# Substitutions in a nanobody against a Methylomarinovum PqqD family protein

A tyrosine on a β-strand marks this site on the target, a PqqD family protein from Methylomarinovum. It offers an aromatic ring and a hydroxyl group on a surface shared with leucines, a valine and glutamines. Every structure and binding effect described here comes from computation, and none from measurement.

Target sequence: MNRQQRYHIPDYVLFQQLENETVLLNLEDGYYYGLDDLGTRIWQMLKQGDSLGECLEWILENYEVSPEQAEKDLEALIRHMTEKGLIEPAGS

Starting nanobody sequence: QVQLQESGGGSVQPGGSLTLSCAASGYTEDIPIMGWFRQAPGKENEGVAAITVETDKITYADSVKGRFTISRDNAKDTVYLRMNSLKPEDTAIYYCASIGVRRGGYGLDDYWGQGTQVTVSS

A model of the two together, with the target as the first chain:
């Protein structure tokens, strides 16, 4: 995992937070996606420009999970969101 | 229950204009996102425009940017799609949708209207 990687949100993605969850719509393919409370927090961090390393640190501070499992779960979430076109790697 | 009713479809010549409307009723929960989608014959459903209800953020498909305008009437739970400079490629059934509506318990649902036909031909 590149811990310094940051992401941006494409203009064709809309989102709306509903209490602890987030609804995301990718207008290009018409699919929508729901994020639970953890996914919502990670989404907010990515949207405000936080790196993967900062997201991982937040997970480890707020959840009882091994660093290895947290990294694996974060990588899976990021890969899934990237494949759905909900985030794109930010270029410097 | 939640219902969406589209209206305003029809036939126009290229360069013409139409305004679609979508009346929403039966909601007991907040609607996070409303949008317009379309399906041309033999093609997959595609997004046209969408708006977040609470924050009024809007996005459009590239193919309609600058020609179509999505808007809401806050007093009437109605969403509009103003379509200008229509092209034959815009010919499709247009659907209104409410997306990510919470139902009792867990889960998010989407609700769709029956669709309204727009035909652009000479």
């Amino acid at each position: 995992m590149n811990r310094q990687q940051r992401y941006h949100i494409p203009d064709y993605v809309l989102f709306q937070q509903l209490e602890n969850e987030t609804v995301l719509l990718n207008l290009e393919d018409g699919y929508y996606y729901g994020l639970d409370d953890l996914g919502t927090r990670i989404w907010q961090m990515l949207k405000q420009g936080d790196s993967l390393g900062e997201c991982l640190e937040w997970i480890l501070e707020n959840y009882e999970v091994s660093p290895e499992q947290a990294e694996k779960d974060l990588e899976a979430l990021i890969r899934h969101m990237t494949e759905k076109g909900l985030i794109e790697p930010a270029g410097s | 229950q939640v219902q969406l009713q589209e209206s305003g479809g029809g036939s126009v010549q290229p360069g013409g204009s139409l305004t679609l409307s979508c009346a929403a009723s039966g909601y007991t929960e907040d609607i996070p996102i409303m949008g317009w989608f379309r399906q041309a014959p033999g093609k997959e459903n595609e997004g046209v425009a969408a708006i977040t209800v609470e924050t009024d953020k809007i996005t459009y498909a590239d193919s309609v940017k600058g020609r179509f305008t999505i808007s809401r009437d806050n007093a009437k739970d109605t969403v509009y799609l103003r379509m200008n400079s229509l092209k034959p490629e815009d010919t499709a059934i247009y659907y209104c949708a409410s997306i990510g509506v919470r139902r009792g318990g867990y889960g998010l649902d989407d609700y769709w209207g029956q669709g309204t036909q727009v035909t652009v031909s000479s």

In the starting model, binder CDR1 residue Pro32 rests on target Gln16 and Leu18, and binder Ile33 on target Leu14 and Leu25. From CDR2, Thr52 and Thr59 meet target Leu14, while framework Phe37 covers target Leu27 and Gly30. CDR3 places Ile99 against target Leu25 and Tyr32, Leu108 against target Val23, and Asp110 in a hydrogen bond with target Tyr32.

All substitutions are in the binder. Each variant is built from and compared with the parent sequence, meaning the best design so far.

## p.Ile33Thr + p.Ile99Phe

The predicted call for p.Ile33Thr + p.Ile99Phe is greatly reduced binding. In the parent, both isoleucines lie against target Leu25; the variant cannot be placed reliably on the target at all. Threonine is smaller and more polar, and phenylalanine bulkier, so either could spoil a close hydrophobic fit. The parent sequence stays.

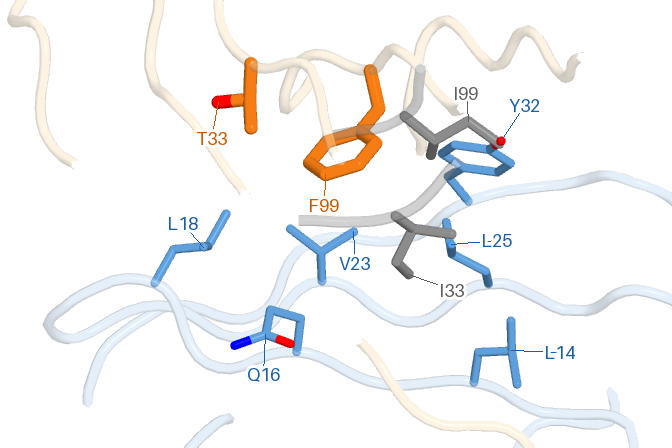
The p.Ile33Thr + p.Ile99Phe sites, with old side chains in gray, new ones in orange, and target residues including Leu14, Leu25 and Tyr32 in blue. These views use one predicted model apiece and draw its polar contacts as dashes; the text counts only contacts that most of the models share.

## p.Thr55Asp

The p.Thr55Asp variant is predicted to bind the target worse. Thr55 in CDR2 only grazes target Gln16, and aspartate keeps no lasting contact. Elsewhere, the backbone of binder Glu54 gains a hydrogen bond to target Gln16, and binder Val101 reaches target Glu21 and Val23. These gains do not explain the loss, though placing a negative charge beside Glu54 may be costly. The substitution is dropped.

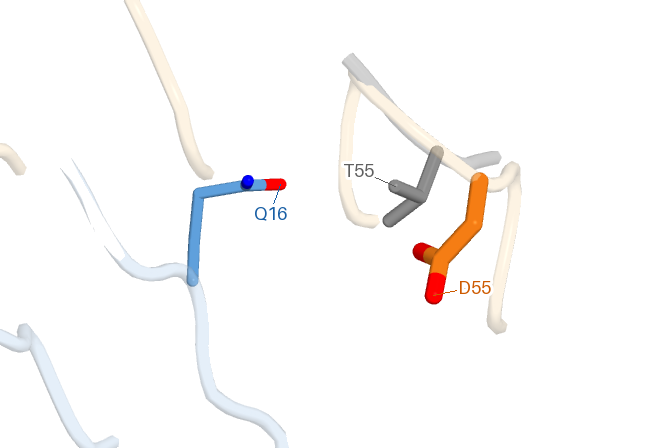
The p.Thr55Asp site with target Gln16.

## p.Thr52Val + p.Leu108Ser

Against the parent sequence, the computed binding outcome for p.Thr52Val + p.Leu108Ser is a large loss. No dependable binding arrangement emerges. Valine removes a hydroxyl from the CDR2 residue lying on target Leu14, while serine removes most of the CDR3 side chain covering target Val23. Either could be responsible, and neither is kept.

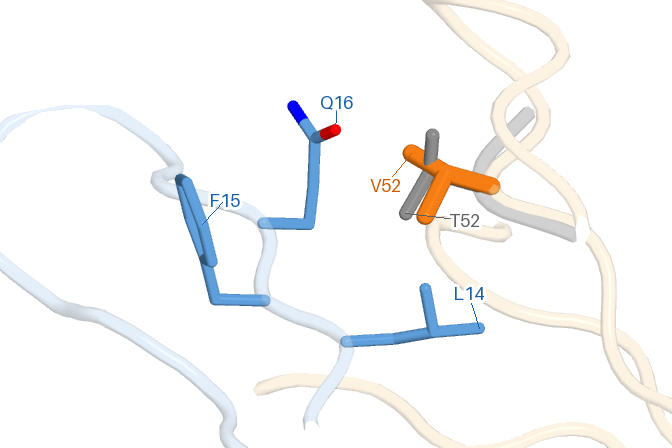
The p.Thr52Val site with target Leu14, Phe15 and Gln16.

## p.Pro32Phe

By the model's reckoning, p.Pro32Phe binds about as well as the parent sequence. Phenylalanine keeps proline's contacts with target Gln16 and Leu18 and extends to target Val23. There appears to be room for a ring here, but the added contact brings no clear benefit, so proline stays.

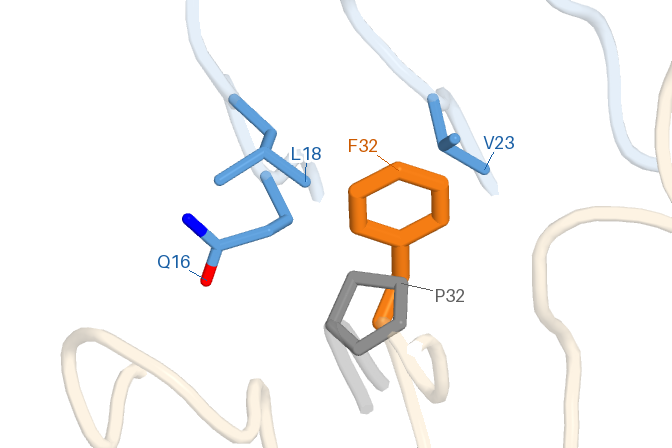
The p.Pro32Phe site with target Gln16, Leu18 and Val23.

## p.Pro32Asn + p.Leu108Met

When p.Pro32Asn + p.Leu108Met is modeled, the stability of the complex is essentially unaffected. Binder Asn32 keeps target Leu18 and trades Gln16 for Val23. The flexible Met108 reaches beyond target Val23 to Tyr32, Tyr33 and Gly34, and the backbones of binder Val53 and Glu54 gain hydrogen bonds to target Gln16. The cost of a polar amide against hydrophobic residues may offset these additions. The parent is unchanged.

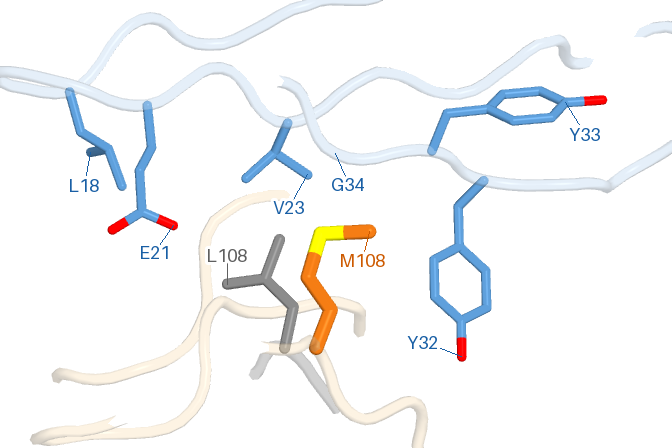
The p.Leu108Met site with target residues including Val23, Tyr32, Tyr33 and Gly34.

## p.Pro32Lys + p.Asp110Leu

For p.Pro32Lys + p.Asp110Leu, the predicted call is reduced binding. Binder Lys32 holds target Leu18 but loses Gln16. Binder Leu110 still leans on target Tyr32, but its side chain cannot make aspartate's hydrogen bond. Either a charge beside a leucine or the missing bond could account for the decline. Neither substitution is carried forward.

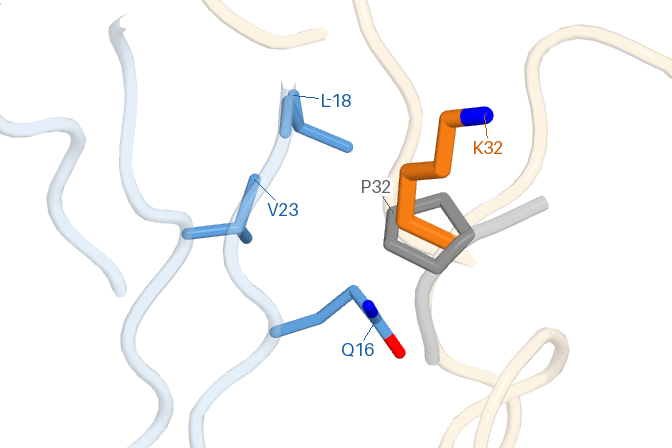
The p.Pro32Lys site with target Gln16, Leu18 and Val23.

## p.Tyr106His + p.Asp110Arg

The p.Tyr106His + p.Asp110Arg variant is predicted to bind the target better. Binder Arg110 stays against target Tyr32 and exchanges the hydrogen bond to that residue for one to the backbone of target Gly30. Arginine's long side chain is well suited to lying along a ring while donating a bond to a carbonyl. Binder Glu54 and Val101 also settle against target Gln16 and Leu18, respectively.

CDR3 position 106 makes no persistent contact before or after, but an effect on loop shape cannot be separated from arginine's contribution. Both substitutions enter the parent sequence.

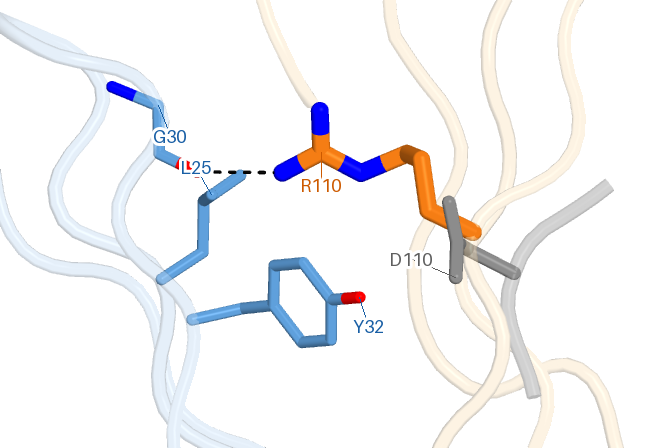
The p.Asp110Arg site with target Leu25, Gly30 and Tyr32.

## p.Pro32Val + p.Ile99Glu

Relative to the updated parent, the predicted binding outcome for p.Pro32Val + p.Ile99Glu is a loss. Valine keeps the contacts proline now has with target Gln16, Leu18 and Val23. Glutamate retains target Tyr32 but gives up Val23 and Leu25, plausibly because a carboxylate suits that hydrophobic patch poorly. Binder Glu54 also leaves target Gln16, and binder Thr59 leaves target Tyr12. The pair is set aside.

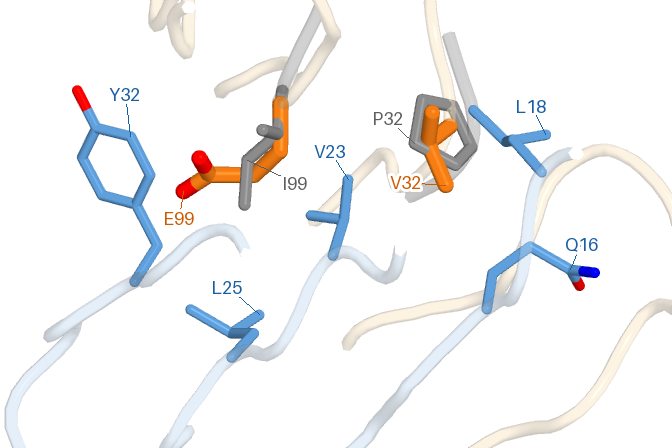
The p.Pro32Val + p.Ile99Glu sites with target Gln16, Leu18, Val23, Leu25 and Tyr32.

## p.Ile51Val + p.Thr55Gln

The model rates p.Ile51Val + p.Thr55Gln about as good a binder as the parent sequence. Binder position 51 only brushes target Leu14 with either side chain. Glutamine loses the hydrogen bond that Thr55 makes to target Gln16 in this parent, and binder Val101 leaves target Leu18. New contacts from binder Val53 to target Gln16 and binder Lys57 to target Phe15 may compensate. The parent stands.

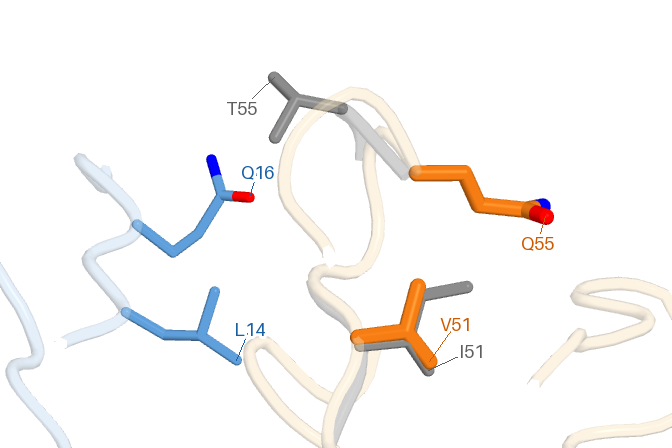
The p.Ile51Val + p.Thr55Gln sites with target Leu14 and Gln16.

## p.Ala50Val + p.Gly104His

With p.Ala50Val + p.Gly104His, the modeled complex is strongly destabilized, and no trustworthy placement is found. In the parent, binder Ala50 just reaches target Leu14, Leu25 and Leu27, and binder Gly104 skims target Glu21. Light contact need not mean spare room: valine may crowd the interface, or CDR3 may need glycine's flexibility. Neither substitution is kept.

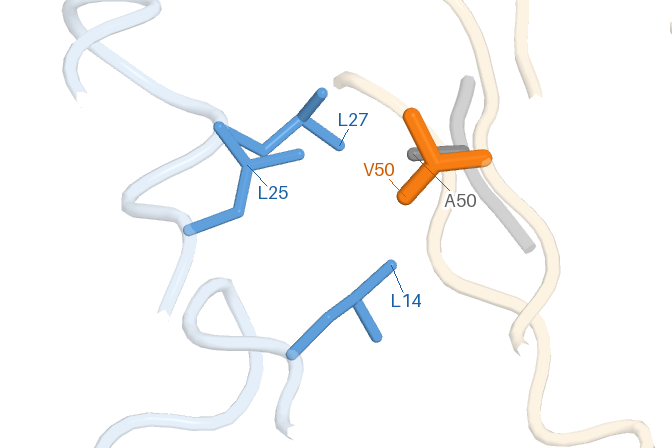
The p.Ala50Val site with target Leu14, Leu25 and Leu27.

## p.Glu54Leu + p.Thr55Asp

The predicted call for p.Glu54Leu + p.Thr55Asp is enhanced binding. Binder Leu54 rests on target Gln16 as glutamate did and adds a backbone hydrogen bond to it, while Asp55 gives up threonine's bond to the same residue. Binder Lys57 now lies on target Phe15 and bonds to its backbone, and binder Ile33 reaches target Val23.

Asp55 alone is unfavorable in the starting design, so removing the neighboring negative charge may let this loop sit better along the target strand. Leu54 is not tested alone. Both join the parent sequence.

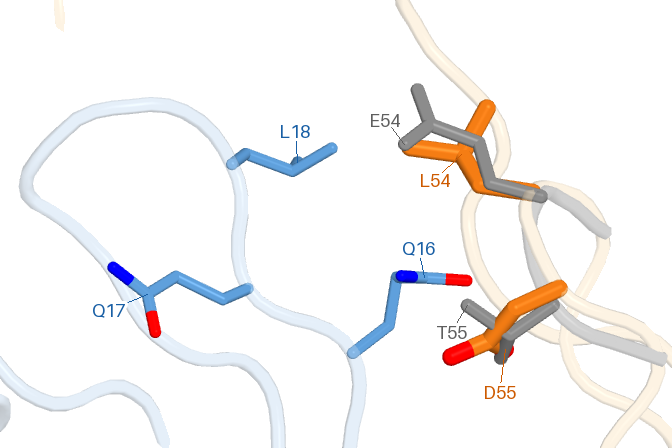
The p.Glu54Leu + p.Thr55Asp sites with target Gln16, Gln17 and Leu18.

## p.Ala50Met + p.Ile99Trp

Compared with the parent sequence, the computed binding outcome for p.Ala50Met + p.Ile99Trp is a large loss. Methionine presses on target Leu14, Leu25 and Leu27. Tryptophan keeps target Leu25 and bonds to the Gly30 backbone but abandons Val23 and Tyr32.

Binder Lys65 gains a salt bridge to target Asp11, and binder Gly107 a backbone hydrogen bond to target Glu21. However, binder Ile33 and Phe37 lose target Val23 and Leu27, respectively, and binder Leu54 loses its bond to target Gln16. The added bulk seems to shift the whole interface. The pair is dropped.

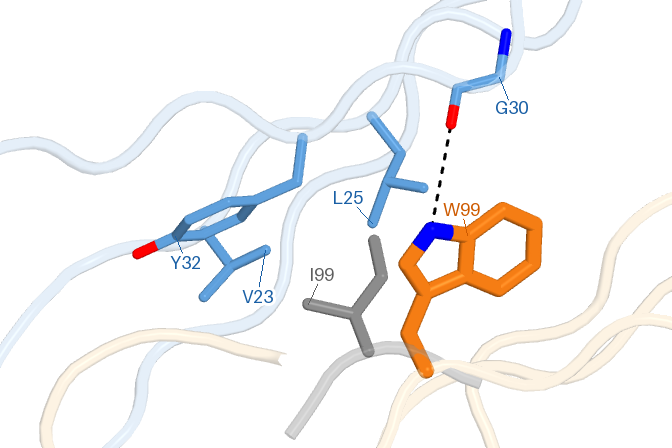
The p.Ile99Trp site with target Val23, Leu25, Gly30 and Tyr32.

## p.Pro32Val

By the model's reckoning, p.Pro32Val is a stronger binder than the parent sequence. Valine touches target Gln16, Leu18 and Val23 just as proline does, while binder Ile33 loses target Val23 and binder Val101 loses target Leu18. The contacts do not explain the gain; valine may fit more closely or relax the CDR1 backbone. It enters the parent sequence. This suggests that Glu99 causes the loss in the earlier pairing, although the parents differ.

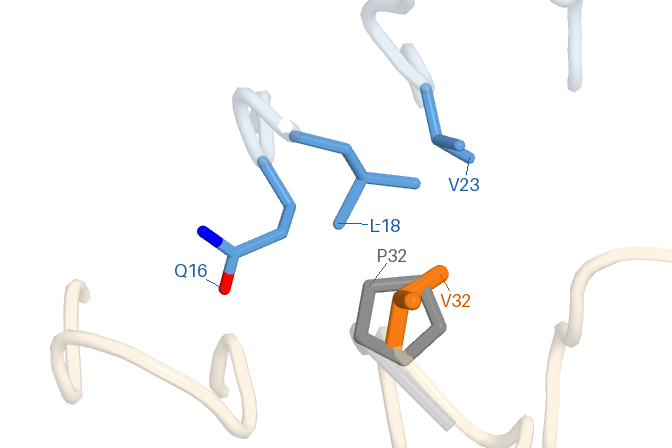
The p.Pro32Val site with target Gln16, Leu18 and Val23.

## p.Val101Phe

When p.Val101Phe is modeled, the complex is about as stable as before. The ring turns glancing CDR3 contacts with target Leu18, Glu21 and Val23 into full packing, and binder Leu54 reaches target Leu18. Meanwhile, binder Val32 loses target Leu18 and binder Leu108 loses target Tyr33. Packing seems to be redistributed with no net benefit, and Val101 stays.

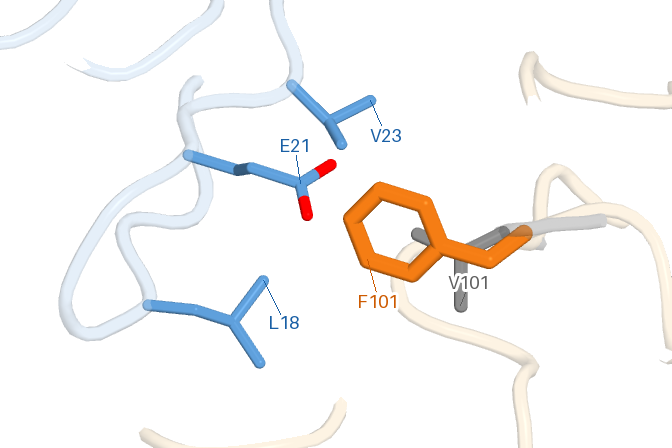
The p.Val101Phe site with target Leu18, Glu21 and Val23.

## p.Ile33Phe + p.Ile99Leu

For p.Ile33Phe + p.Ile99Leu, the prediction is reduced binding. Binder Phe33 spreads beyond target Leu25 onto Leu14, Phe15, Gln16, Val23 and Leu24, while binder Leu99 keeps target Tyr32 but loses Leu25. Binder Thr59 gains target Tyr12, but binder Val32 leaves target Leu18 and Val23, and binder Leu54 loses its bond to target Gln16. The ring may displace its neighbors, or leucine's different branching may fit poorly. Both isoleucines stay.

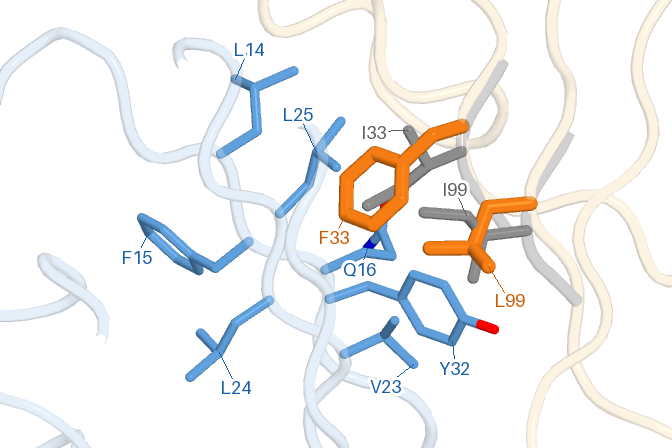
The p.Ile33Phe + p.Ile99Leu sites with target residues including Leu14, Gln16, Val23, Leu25 and Tyr32.

## p.Lys57Asp

The p.Lys57Asp variant is expected to bind the target about as well as the parent. The short aspartate loses lysine's packing and backbone hydrogen bond at target Phe15 and only grazes target Leu14. Binder Asp55 gains a hydrogen bond to target Gln16 and binder Thr59 meets target Tyr12, which may make up the difference. Lys57 is retained.

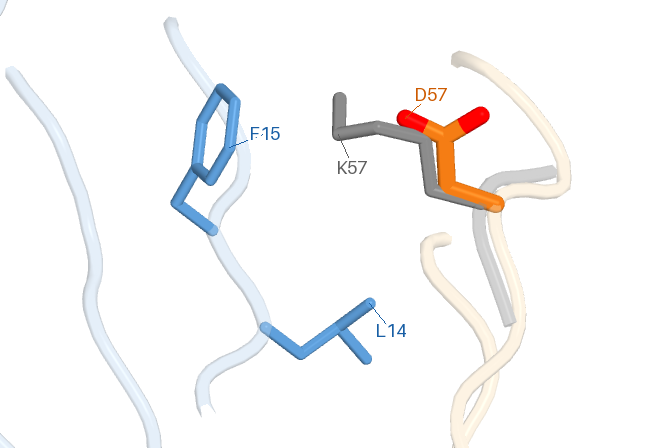
The p.Lys57Asp site with target Leu14 and Phe15.

## The resulting design and what the target favors

The best design carries p.Pro32Val + p.Glu54Leu + p.Thr55Asp + p.Tyr106His + p.Asp110Arg. It is predicted to bind far better than the starting nanobody, and its interface is modeled with confidence.

Final sequence: QVQLQESGGGSVQPGGSLTLSCAASGYTEDIVIMGWFRQAPGKENEGVAAITVLDDKITYADSVKGRFTISRDNAKDTVYLRMNSLKPEDTAIYYCASIGVRRGGHGLDRYWGQGTQVTVSS

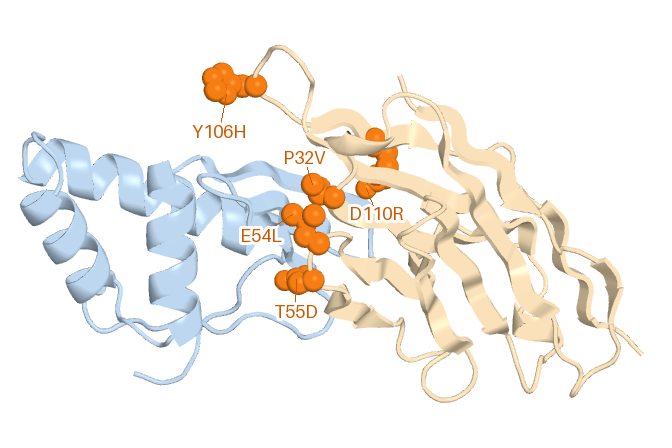
The whole final complex, with the target in pale blue, the binder in pale orange, and side chains that differ from the start as orange spheres.

The predictions favor medium-sized hydrophobic side chains over the target's strands. Binder Val32 covers target Gln16, Leu18 and Val23, and is the only substitution that helps when made alone. Binder Ile33 and Ile99 share target Leu25, binder Leu108 spans target Val23, Tyr32 and Tyr33, and framework Phe37 covers target Leu27 and Gly30.

Around this core, the favored design relies on hydrogen bonds involving backbone. Binder Thr52 lies on target Leu14 and Gln16, while the backbones of binder Val53 and Leu54 bond to that glutamine. Binder Gly47, Lys57, Thr59 and Arg110 bond to the target backbone at Leu27, Phe15, Asp11 and Gly30, respectively, though Lys57 appears replaceable. The long donor Arg110 is favored together with His106, and hydrophobic Leu54 together with Asp55.

The predictions disfavor adjacent acidic residues at binder positions 54 and 55. They also disfavor every variant that replaces Ile33 or Ile99 or enlarges Ala50, as well as Val52 with Ser108 and Lys32 with Leu110, although these are all paired changes. Extra contact alone is a poor guide: large rings at binder positions 32 and 101 bring no predicted gain, and variants with added bulk in the core are predicted to bind worse.